# Designing a minibinder against an Endozoicomonas HPt domain-containing protein

The target is an HPt domain-containing protein from Endozoicomonas.

Target sequence: MLDLTNLQQITDGNRAMLNSLLSEFVRTTDSDLKDLANAVSSQQKDLITRLSHRIKGAASIVGASELAELTGELETKGKQAHPDDSSELLNKIIDCYNDVSKEIDLYK

Starting binder sequence: MDIYEAIDEFARRNDLSPDLVEIFRRVFENFYRNADRRQRREYESVLRDFAEEEPVIIRLLREEAEGGNPEFARLVLETLFIRHLQRRR

In silico complex, binder last:
């Protein structure tokens, strides 16, 4: 579920500004998720950590709290010395983002 | 007060990371480029009051700038300053 409280405060209810922020979120997160999937496939732990942090921060600002939680979990895994299989968590992140992206499309 | 000195003081008071300070500088450079003296004083006034008026967003921007998405943080900050300038008019 997308909670737009932060963005509505940031934009003071201005619909065009809100849509601009949501569009930028989708554009950058589409790119970051593609890069994150590649990083998971290549087991690049530092890149997994950095990309997960990027998505988590943006998700927190737009009010996508479940996406922020899942990417936070993957960020934590990327910091661990023990290799874990990150594919299942990545799939959850992708599914969650797809739901968020659909919600944004309906809202715009 | 010089706008860069004001940003540095603001950053020190609010414990902003160097990455976030750079975002603030870039945003203010965009506003400052064509600003007259009155507009520059207005921008400095907005900056001084900003932490009190937007504490939640400042906290979120701090996290985002430290290894996060600096381009999104920049857009959010630009939007906030435009909003504050519009409210002062």
């Amino acid at each position: 579920m997308l909670d737009l409280t932060n963005l509505q405060q940031i934009t003071d209810g201005n619909r065009a500004m809100l849509n601009s922020l949501l569009s930028e979120f989708v554009r950058t997160t589409d790119s970051d998720l593609k890069d994150l999937a590649n990083a998971v496939s290549s087991q690049q732990k530092d890149l997994i950590t950095r990309l997960s942090h990027r998505i988590k921060g943006a998700a927190s600002i737009v009010g996508a709290s479940e996406l922020a939680e899942l990417t936070g979990e993957l960020e934590t895994k990327g910091k661990q010395a023990h290799p874990d299989d990150s594919s299942e968590l990545l799939n959850k992140i992708i599914d969650c983002y797809n739901d968020v992206s659909k919600e944004i499309d309906l809202y715009k | 007060m010089d706008i860069y000195e004001a940003i540095d003081e603001f950053a020190r008071r609010n414990d902003l990371s160097p990455d976030l300070v750079e975002i603030f500088r870039r945003v203010f450079e965009n506003f400052y480029r064509n600003a007259d003296r009155r507009q520059r004083r207005e921008y400095e006034s907005v900056l001084r009051d900003f932490a009190e008026e937007e504490p939640v967003i400042i906290r979120l921007l701090r996290e985002e700038a430290e290894g996060g998405n600096p381009e999104f943080a920049r857009l959010v900050l630009e939007t906030l300053f435009i909003r504050h300038l519009q409210r002062r008019r």

All structures and changes in binding described here come from computation, and none from experiment.

## Design 1: histidine in place of Glu63

Glu63, on the binder's third helix, only grazes the target's His53. With histidine in its place, predicted binding is about the same. The new residue rests against His53 and forms a backbone hydrogen bond with it, but the closer contact brings no evident benefit. The starting binder remains the reference, the best design so far, on which each new mutation is made.

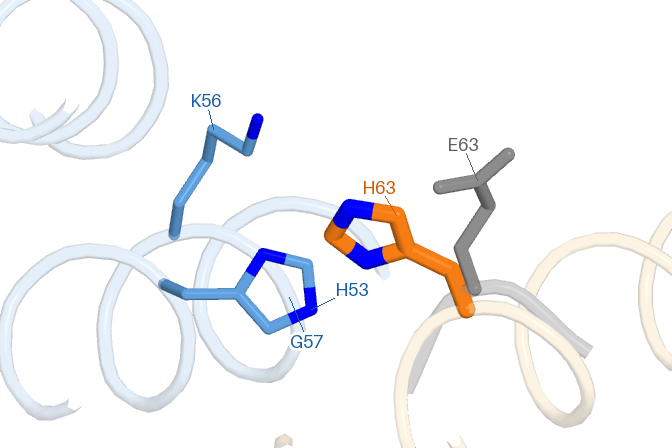
Histidine (orange) in place of binder Glu63 (gray), with target His53, Lys56 and Gly57 in blue. Each close-up shows one of several predicted models, with close polar atoms joined by dashes; some don't hold up in repeat predictions, and the text doesn't count them.

## Design 2: tryptophan in place of Thr79

Thr79, on the binder's fourth helix, lies against the target's Ile10 and Met17. Predicted affinity falls with tryptophan, and the mutation is dropped. The binder can no longer be placed reliably on the target, so its new contacts are unknown. The large indole ring may fit poorly in a site that suits threonine.

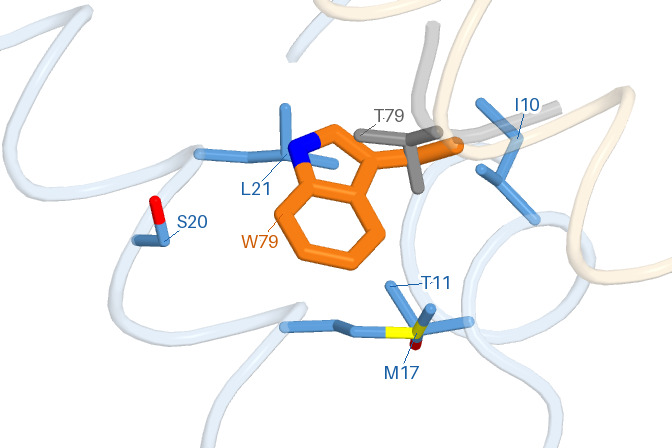
Tryptophan in place of binder Thr79, with target Ile10, Thr11, Met17, Ser20 and Leu21.

## Design 3: glutamine in place of Ile82

One turn farther along the fourth helix, Ile82 touches the target's Met17. Glutamine leaves predicted affinity essentially unchanged, and the reference stands. Gln82 has no lasting contact with the target, which suggests that the isoleucine's hydrophobic contact contributes little.

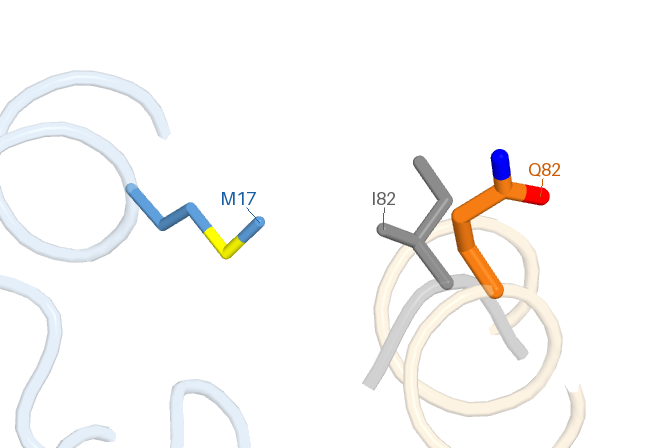
Glutamine in place of binder Ile82, with target Met17.

## Design 4: valine in place of Glu64

Glu64, on the binder's third helix, sits against the target's Gly57 and Ile61 and hydrogen-bonds to the backbone of Ala58. With valine, predicted binding is stronger, and this design becomes the reference.

Val64 still covers Gly57 and Ile61, without the hydrogen bond, and binder Val76 now reaches Ile61 too. The binder also gives up the hydrogen bonds from its Glu66 and Asn69 to the target's His53 and Thr28, and the contact of its Phe72 with target Leu21. A compact nonpolar side chain probably suits the glycine and isoleucine surface better than a carboxylate, which is costly to take out of water.

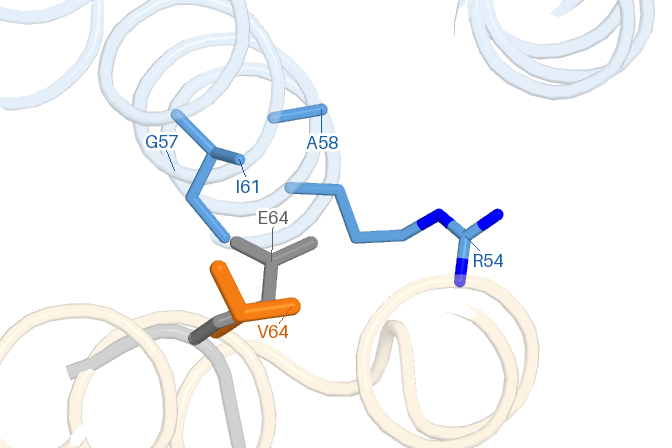
Valine in place of binder Glu64, with target Arg54, Gly57, Ala58 and Ile61.

## Design 5: proline in place of Glu66

Near the end of the binder's third helix, Glu66 makes only glancing contact with the target's His53. Proline makes no appreciable difference to predicted binding and is not kept.

The backbone hydrogen bond to His53 returns, and binder Asn69 meets target Thr28. However, binder Val76 leaves target Ile10 and Ile61, binder Arg83 leaves target Thr11, and binder Glu71 approaches the like charge of target Glu24. These gains and losses may cancel.

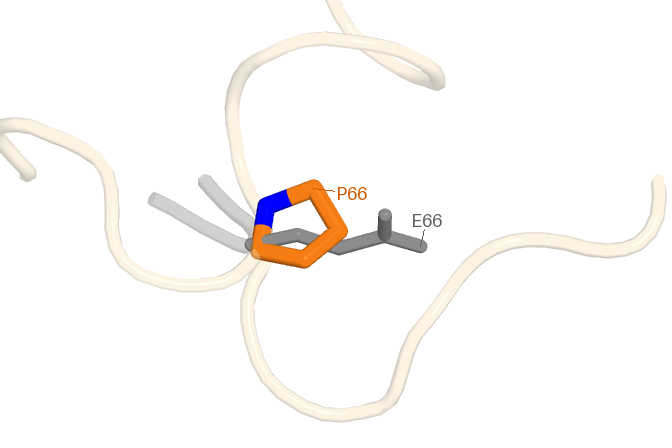
Proline in place of binder Glu66, with no target residue near enough to be shown.

## Design 6: methionine in place of Phe72

Phe72, on the binder's fourth helix, nestles among the target's Glu24, Phe25, Ala58, Ile61 and Val62. Predicted binding is weaker with methionine, so phenylalanine stays.

Met72 reaches only Glu24 and Ile61, while binder Ile57 and Arg83 lose touch with target Asn6 and Thr11, respectively. Although methionine is hydrophobic, its slender, flexible chain probably cannot fill the space that a broad ring does.

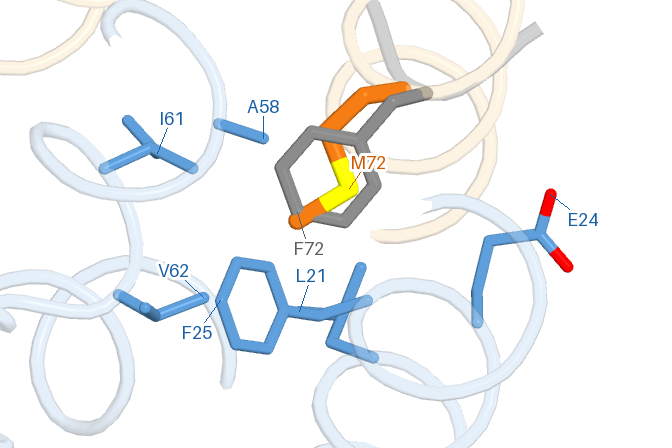
Methionine in place of binder Phe72, with target Leu21, Glu24, Phe25, Ala58, Ile61 and Val62.

## Design 7: histidine in place of Ile57

Ile57, on the binder's third helix, contacts the target's Asn6 and Ile10. Predicted affinity holds about steady with histidine, and the reference is unchanged. His57 stays against Ile10 and hydrogen-bonds to Asn6, while binder Arg83 parts from target Thr11. Trading some nonpolar contact for a polar one appears to be an even exchange here.

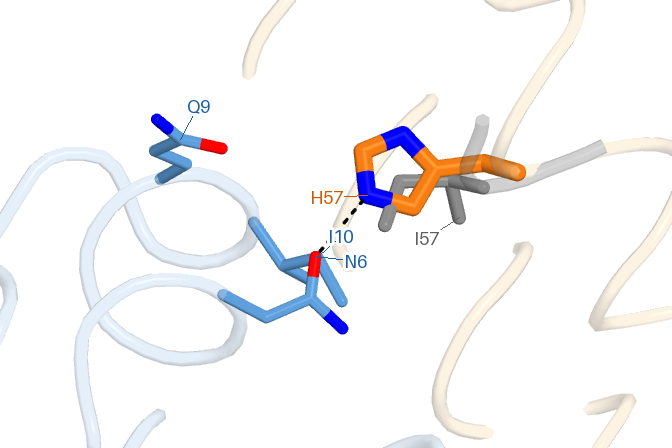
Histidine in place of binder Ile57, with target Asn6, Gln9 and Ile10.

## Design 8: glutamine in place of Leu75

Leu75, on the binder's fourth helix, leans on the target's Leu21 and Glu24. Glutamine makes predicted binding far weaker and is discarded. The modelled complex is too uncertain for its contacts to be read. Since the two side chains are broadly similar in size, a plausible cause is the polar amide, which would find no hydrogen-bond partner in the side chain of Leu21.

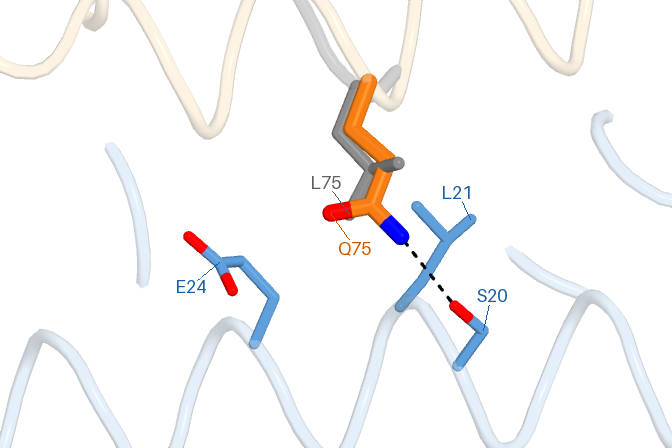
Glutamine in place of binder Leu75, with target Ser20, Leu21 and Glu24.

## Design 9: lysine in place of Arg83

Arg83, on the binder's fourth helix, hydrogen-bonds to the backbone of the target's Gln9 and lies along Thr11 and the loop residue Asp12. Predicted affinity rises with lysine, which joins Val64 in the new reference.

Lys83 keeps the bond to Gln9 and the contact with Asp12, but no longer touches Thr11. No added contact explains the gain. The slimmer side chain may simply hold a positive charge more comfortably beside the acidic Asp12.

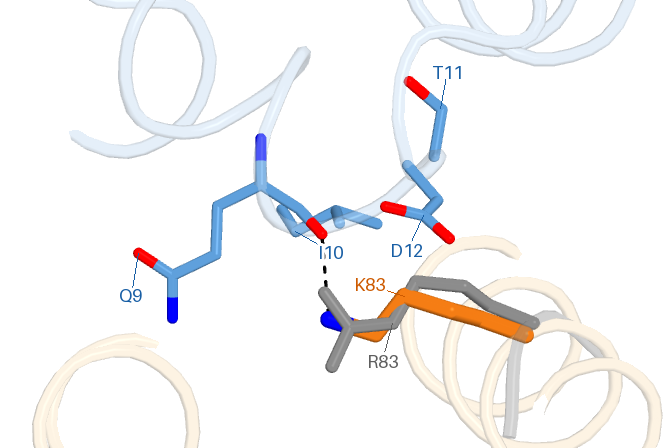
Lysine in place of binder Arg83, with target Gln9, Ile10, Thr11 and Asp12.

## Design 10: methionine in place of Thr79

In the current reference, binder Thr79 touches the target's Ile10, Thr11 and Met17. With methionine, predicted affinity falls, and threonine is retained.

Met79 keeps Met17 and reaches target Leu21 but loses Ile10 and Thr11, and binder Val76 separates from target Ile61. The longer chain seems to point away from the spot that threonine occupies, and its new contact apparently does not compensate.

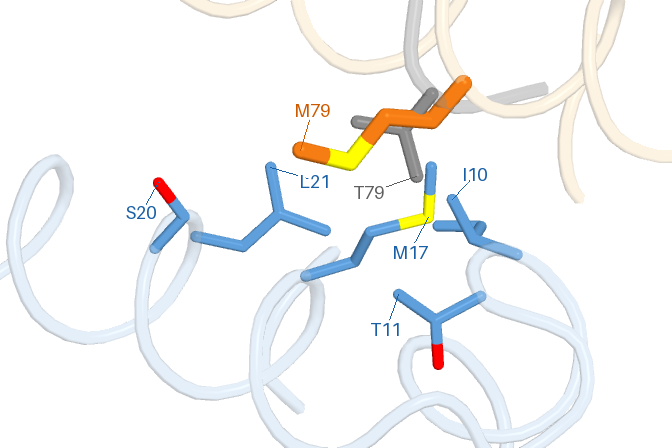
Methionine in place of binder Thr79, with target Ile10, Thr11, Met17, Ser20 and Leu21.

## Design 11: arginine in place of Val56

Val56, on the binder's third helix, has no consistent contact with the target. Predicted binding is far stronger with arginine, and the reference now carries Arg56, Val64 and Lys83.

Arg56 hydrogen-bonds to the target's Asn6. Binder Glu53 also gains a backbone hydrogen bond with target Gln9, although binder Val76 loses target Ile61. Arginine probably spans a gap that valine cannot, and its hydrogen-bond donors may help secure this part of the binder to the target helix bearing Asn6 and Gln9.

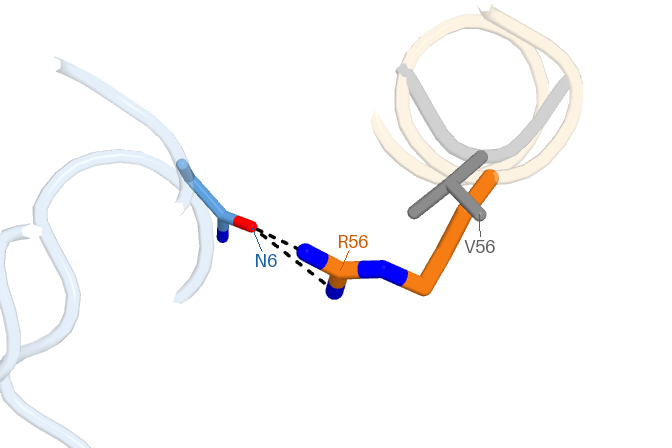
Arginine in place of binder Val56, with target Asn6.

## Design 12: threonine in place of Val21

Val21 belongs to the binder's second helix and does not engage the target in any sustained way. Predicted affinity falls sharply with threonine, so the mutation is set aside.

Thr21 is no more engaged, yet the bond between binder Glu53 and target Gln9 disappears. The contacts do not readily explain so large an effect. The added hydroxyl might disturb the packing of the binder's own helices.

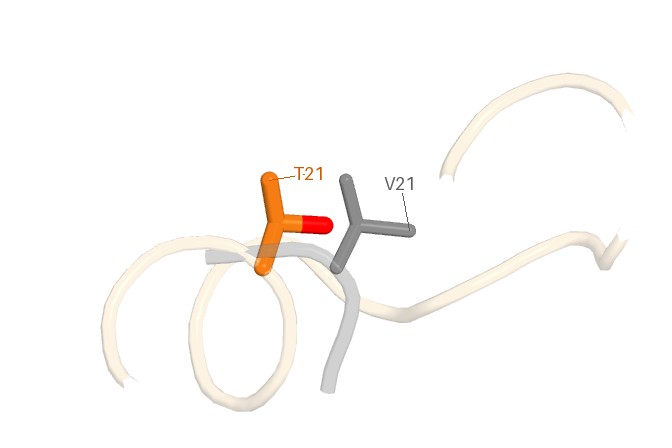
Threonine in place of binder Val21, with no target residue close enough to appear.

## Design 13: valine in place of Thr79

Binder Thr79 still rests on the target's Ile10, Thr11 and Met17, and valine replaces its hydroxyl with a methyl group. Predicted binding is far weaker, and the reference stands.

Val79 touches the same residues, but binder Glu53 and Glu54 lose their hydrogen bonds with target Gln9. Taken with tryptophan and methionine, this result suggests that threonine's hydroxyl matters as well as its compact shape, although no hydrogen bond from it to the target is seen.

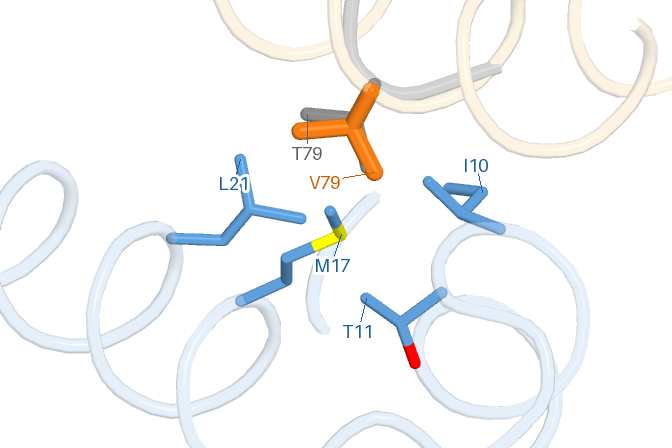
Valine in place of binder Thr79, with target Ile10, Thr11, Met17 and Leu21.

## Design 14: methionine in place of Tyr43

Tyr43 lies early in the binder's third helix, without a stable contact on the target. Methionine weakens predicted binding and is not carried forward. Met43 likewise finds no partner on the target, so the interface offers no explanation. The tyrosine may help support the binder's fold.

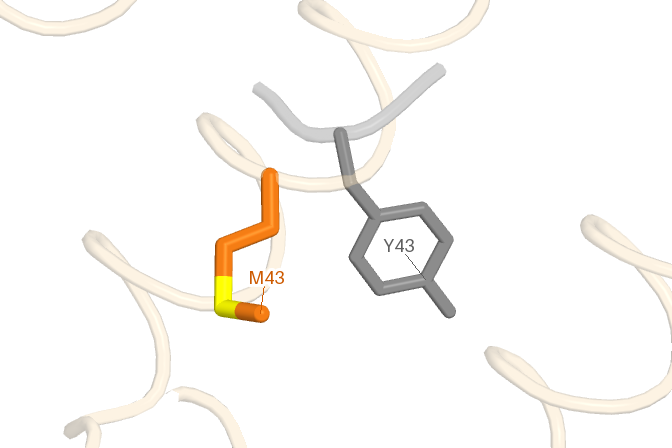
Methionine in place of binder Tyr43, with no target residue within drawing range.

## Design 15: glutamine in place of Leu60

Leu60, on the binder's third helix, presses against the target's Ile61. With glutamine, predicted affinity falls steeply, and leucine stays.

Gln60 still touches Ile61, as binder Val76 now does, but binder Glu53 and Glu54 lose their bonds with target Gln9, and binder Ile57 leaves target Asn6. An amide is probably a poor match for the nonpolar Ile61 and may unsettle the neighboring stretch of the binder's helix.

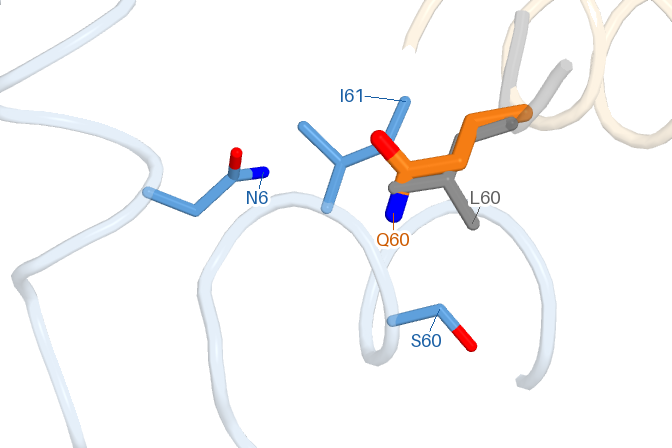
Glutamine in place of binder Leu60, with target Asn6, Ser60 and Ile61.

## Design 16: leucine in place of Phe72

In this reference, binder Phe72 contacts the target's Glu24, Phe25, Ala58 and Ile61. Leucine gives much weaker predicted binding and is rejected.

Leu72 retains only Glu24 and Ala58, and the backbone hydrogen bonds linking binder Glu53 and Glu63 to target Gln9 and His53 are lost. Both leucine and methionine miss Phe25, which suggests that the site needs the size and shape of the aromatic ring as well as its hydrophobicity.

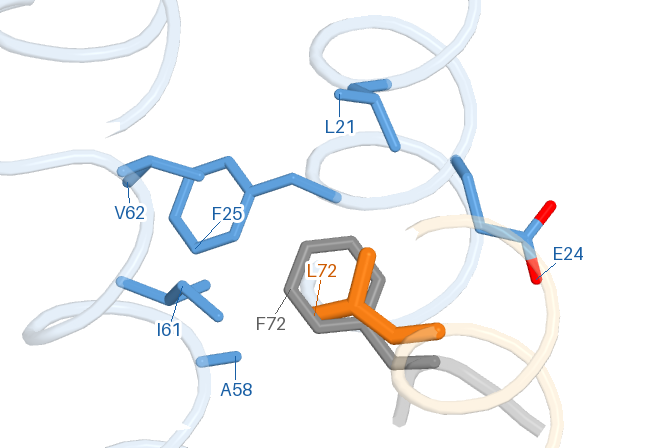
Leucine in place of binder Phe72, with target Leu21, Glu24, Phe25, Ala58, Ile61 and Val62.

## Design 17: tyrosine in place of Lys83

Binder Lys83 hydrogen-bonds to the backbone of the target's Gln9 and lies beside Asp12. Predicted affinity falls a long way with tyrosine, so lysine is kept. No dependable arrangement of the complex emerges. A rigid, neutral ring probably cannot stand in for the flexible, positive side chain that either lysine or arginine offers Asp12.

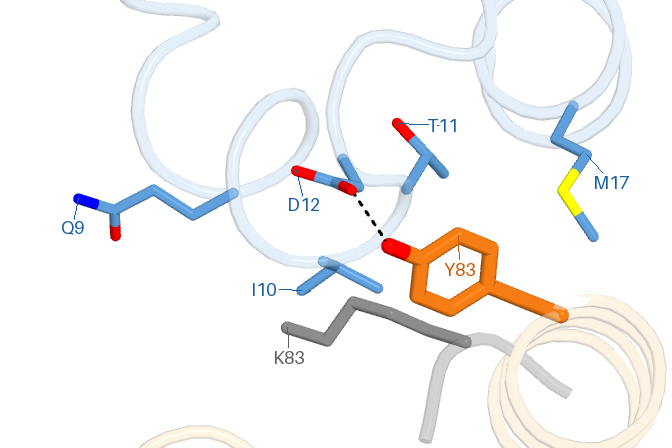
Tyrosine in place of binder Lys83, with target Gln9, Ile10, Thr11, Asp12 and Met17.

## What this target wants from a binder

The best binder overall is design 11, with arginine in place of Val56, valine in place of Glu64 and lysine in place of Arg83. Its predicted binding is far stronger than that of the starting binder, and its interface is modelled with confidence.

Final binder sequence: MDIYEAIDEFARRNDLSPDLVEIFRRVFENFYRNADRRQRREYESVLRDFAEEEPRIIRLLREVAEGGNPEFARLVLETLFIKHLQRRR

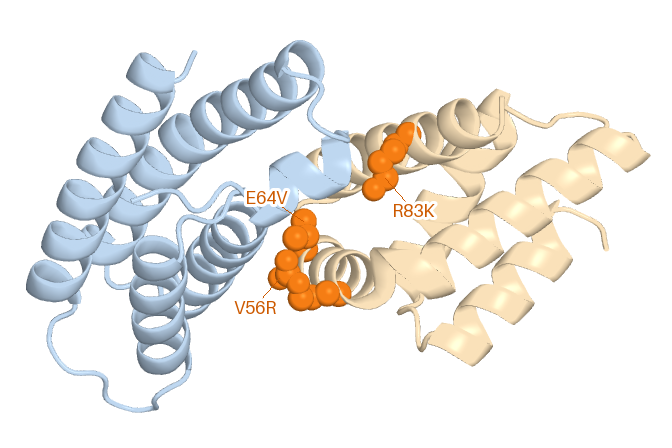
The whole final complex, with the target in pale blue, the binder in pale orange and the side chains that differ from the start as orange spheres.

The predictions favor a largely nonpolar center, carried by the binder's third and fourth helices. Aromatic Phe72 fits against the target's Phe25, Ala58 and Ile61. Binder Leu60 and the compact Val64 cover target Ile61, while binder Leu75 covers target Leu21. Binder Ile57, Val76 and Leu80 gather around target Ile10, though the last two are untested. At binder position 79, threonine is preferred to every alternative tried.

Around this center, the predictions favor long, positive side chains: binder Arg56 reaching target Asn6, and binder Lys83 beside target Gln9 and Asp12. Binder Arg87, also untested, forms a salt bridge with Asp12. The hydrogen bonds from binder Glu53 and Glu54 to target Gln9 look worth preserving, since one or both vanish in several designs with much weaker predicted binding.

Binder positions 57, 63, 66 and 82 each tolerate the one mutation tried, without benefit. The predictions argue against glutamine at 60 or 75, methionine or leucine at 72, bulkier or purely nonpolar residues at 79, and tyrosine at 83. They also favor keeping binder Val21 and Tyr43, which appear to matter even without a firm contact on the target.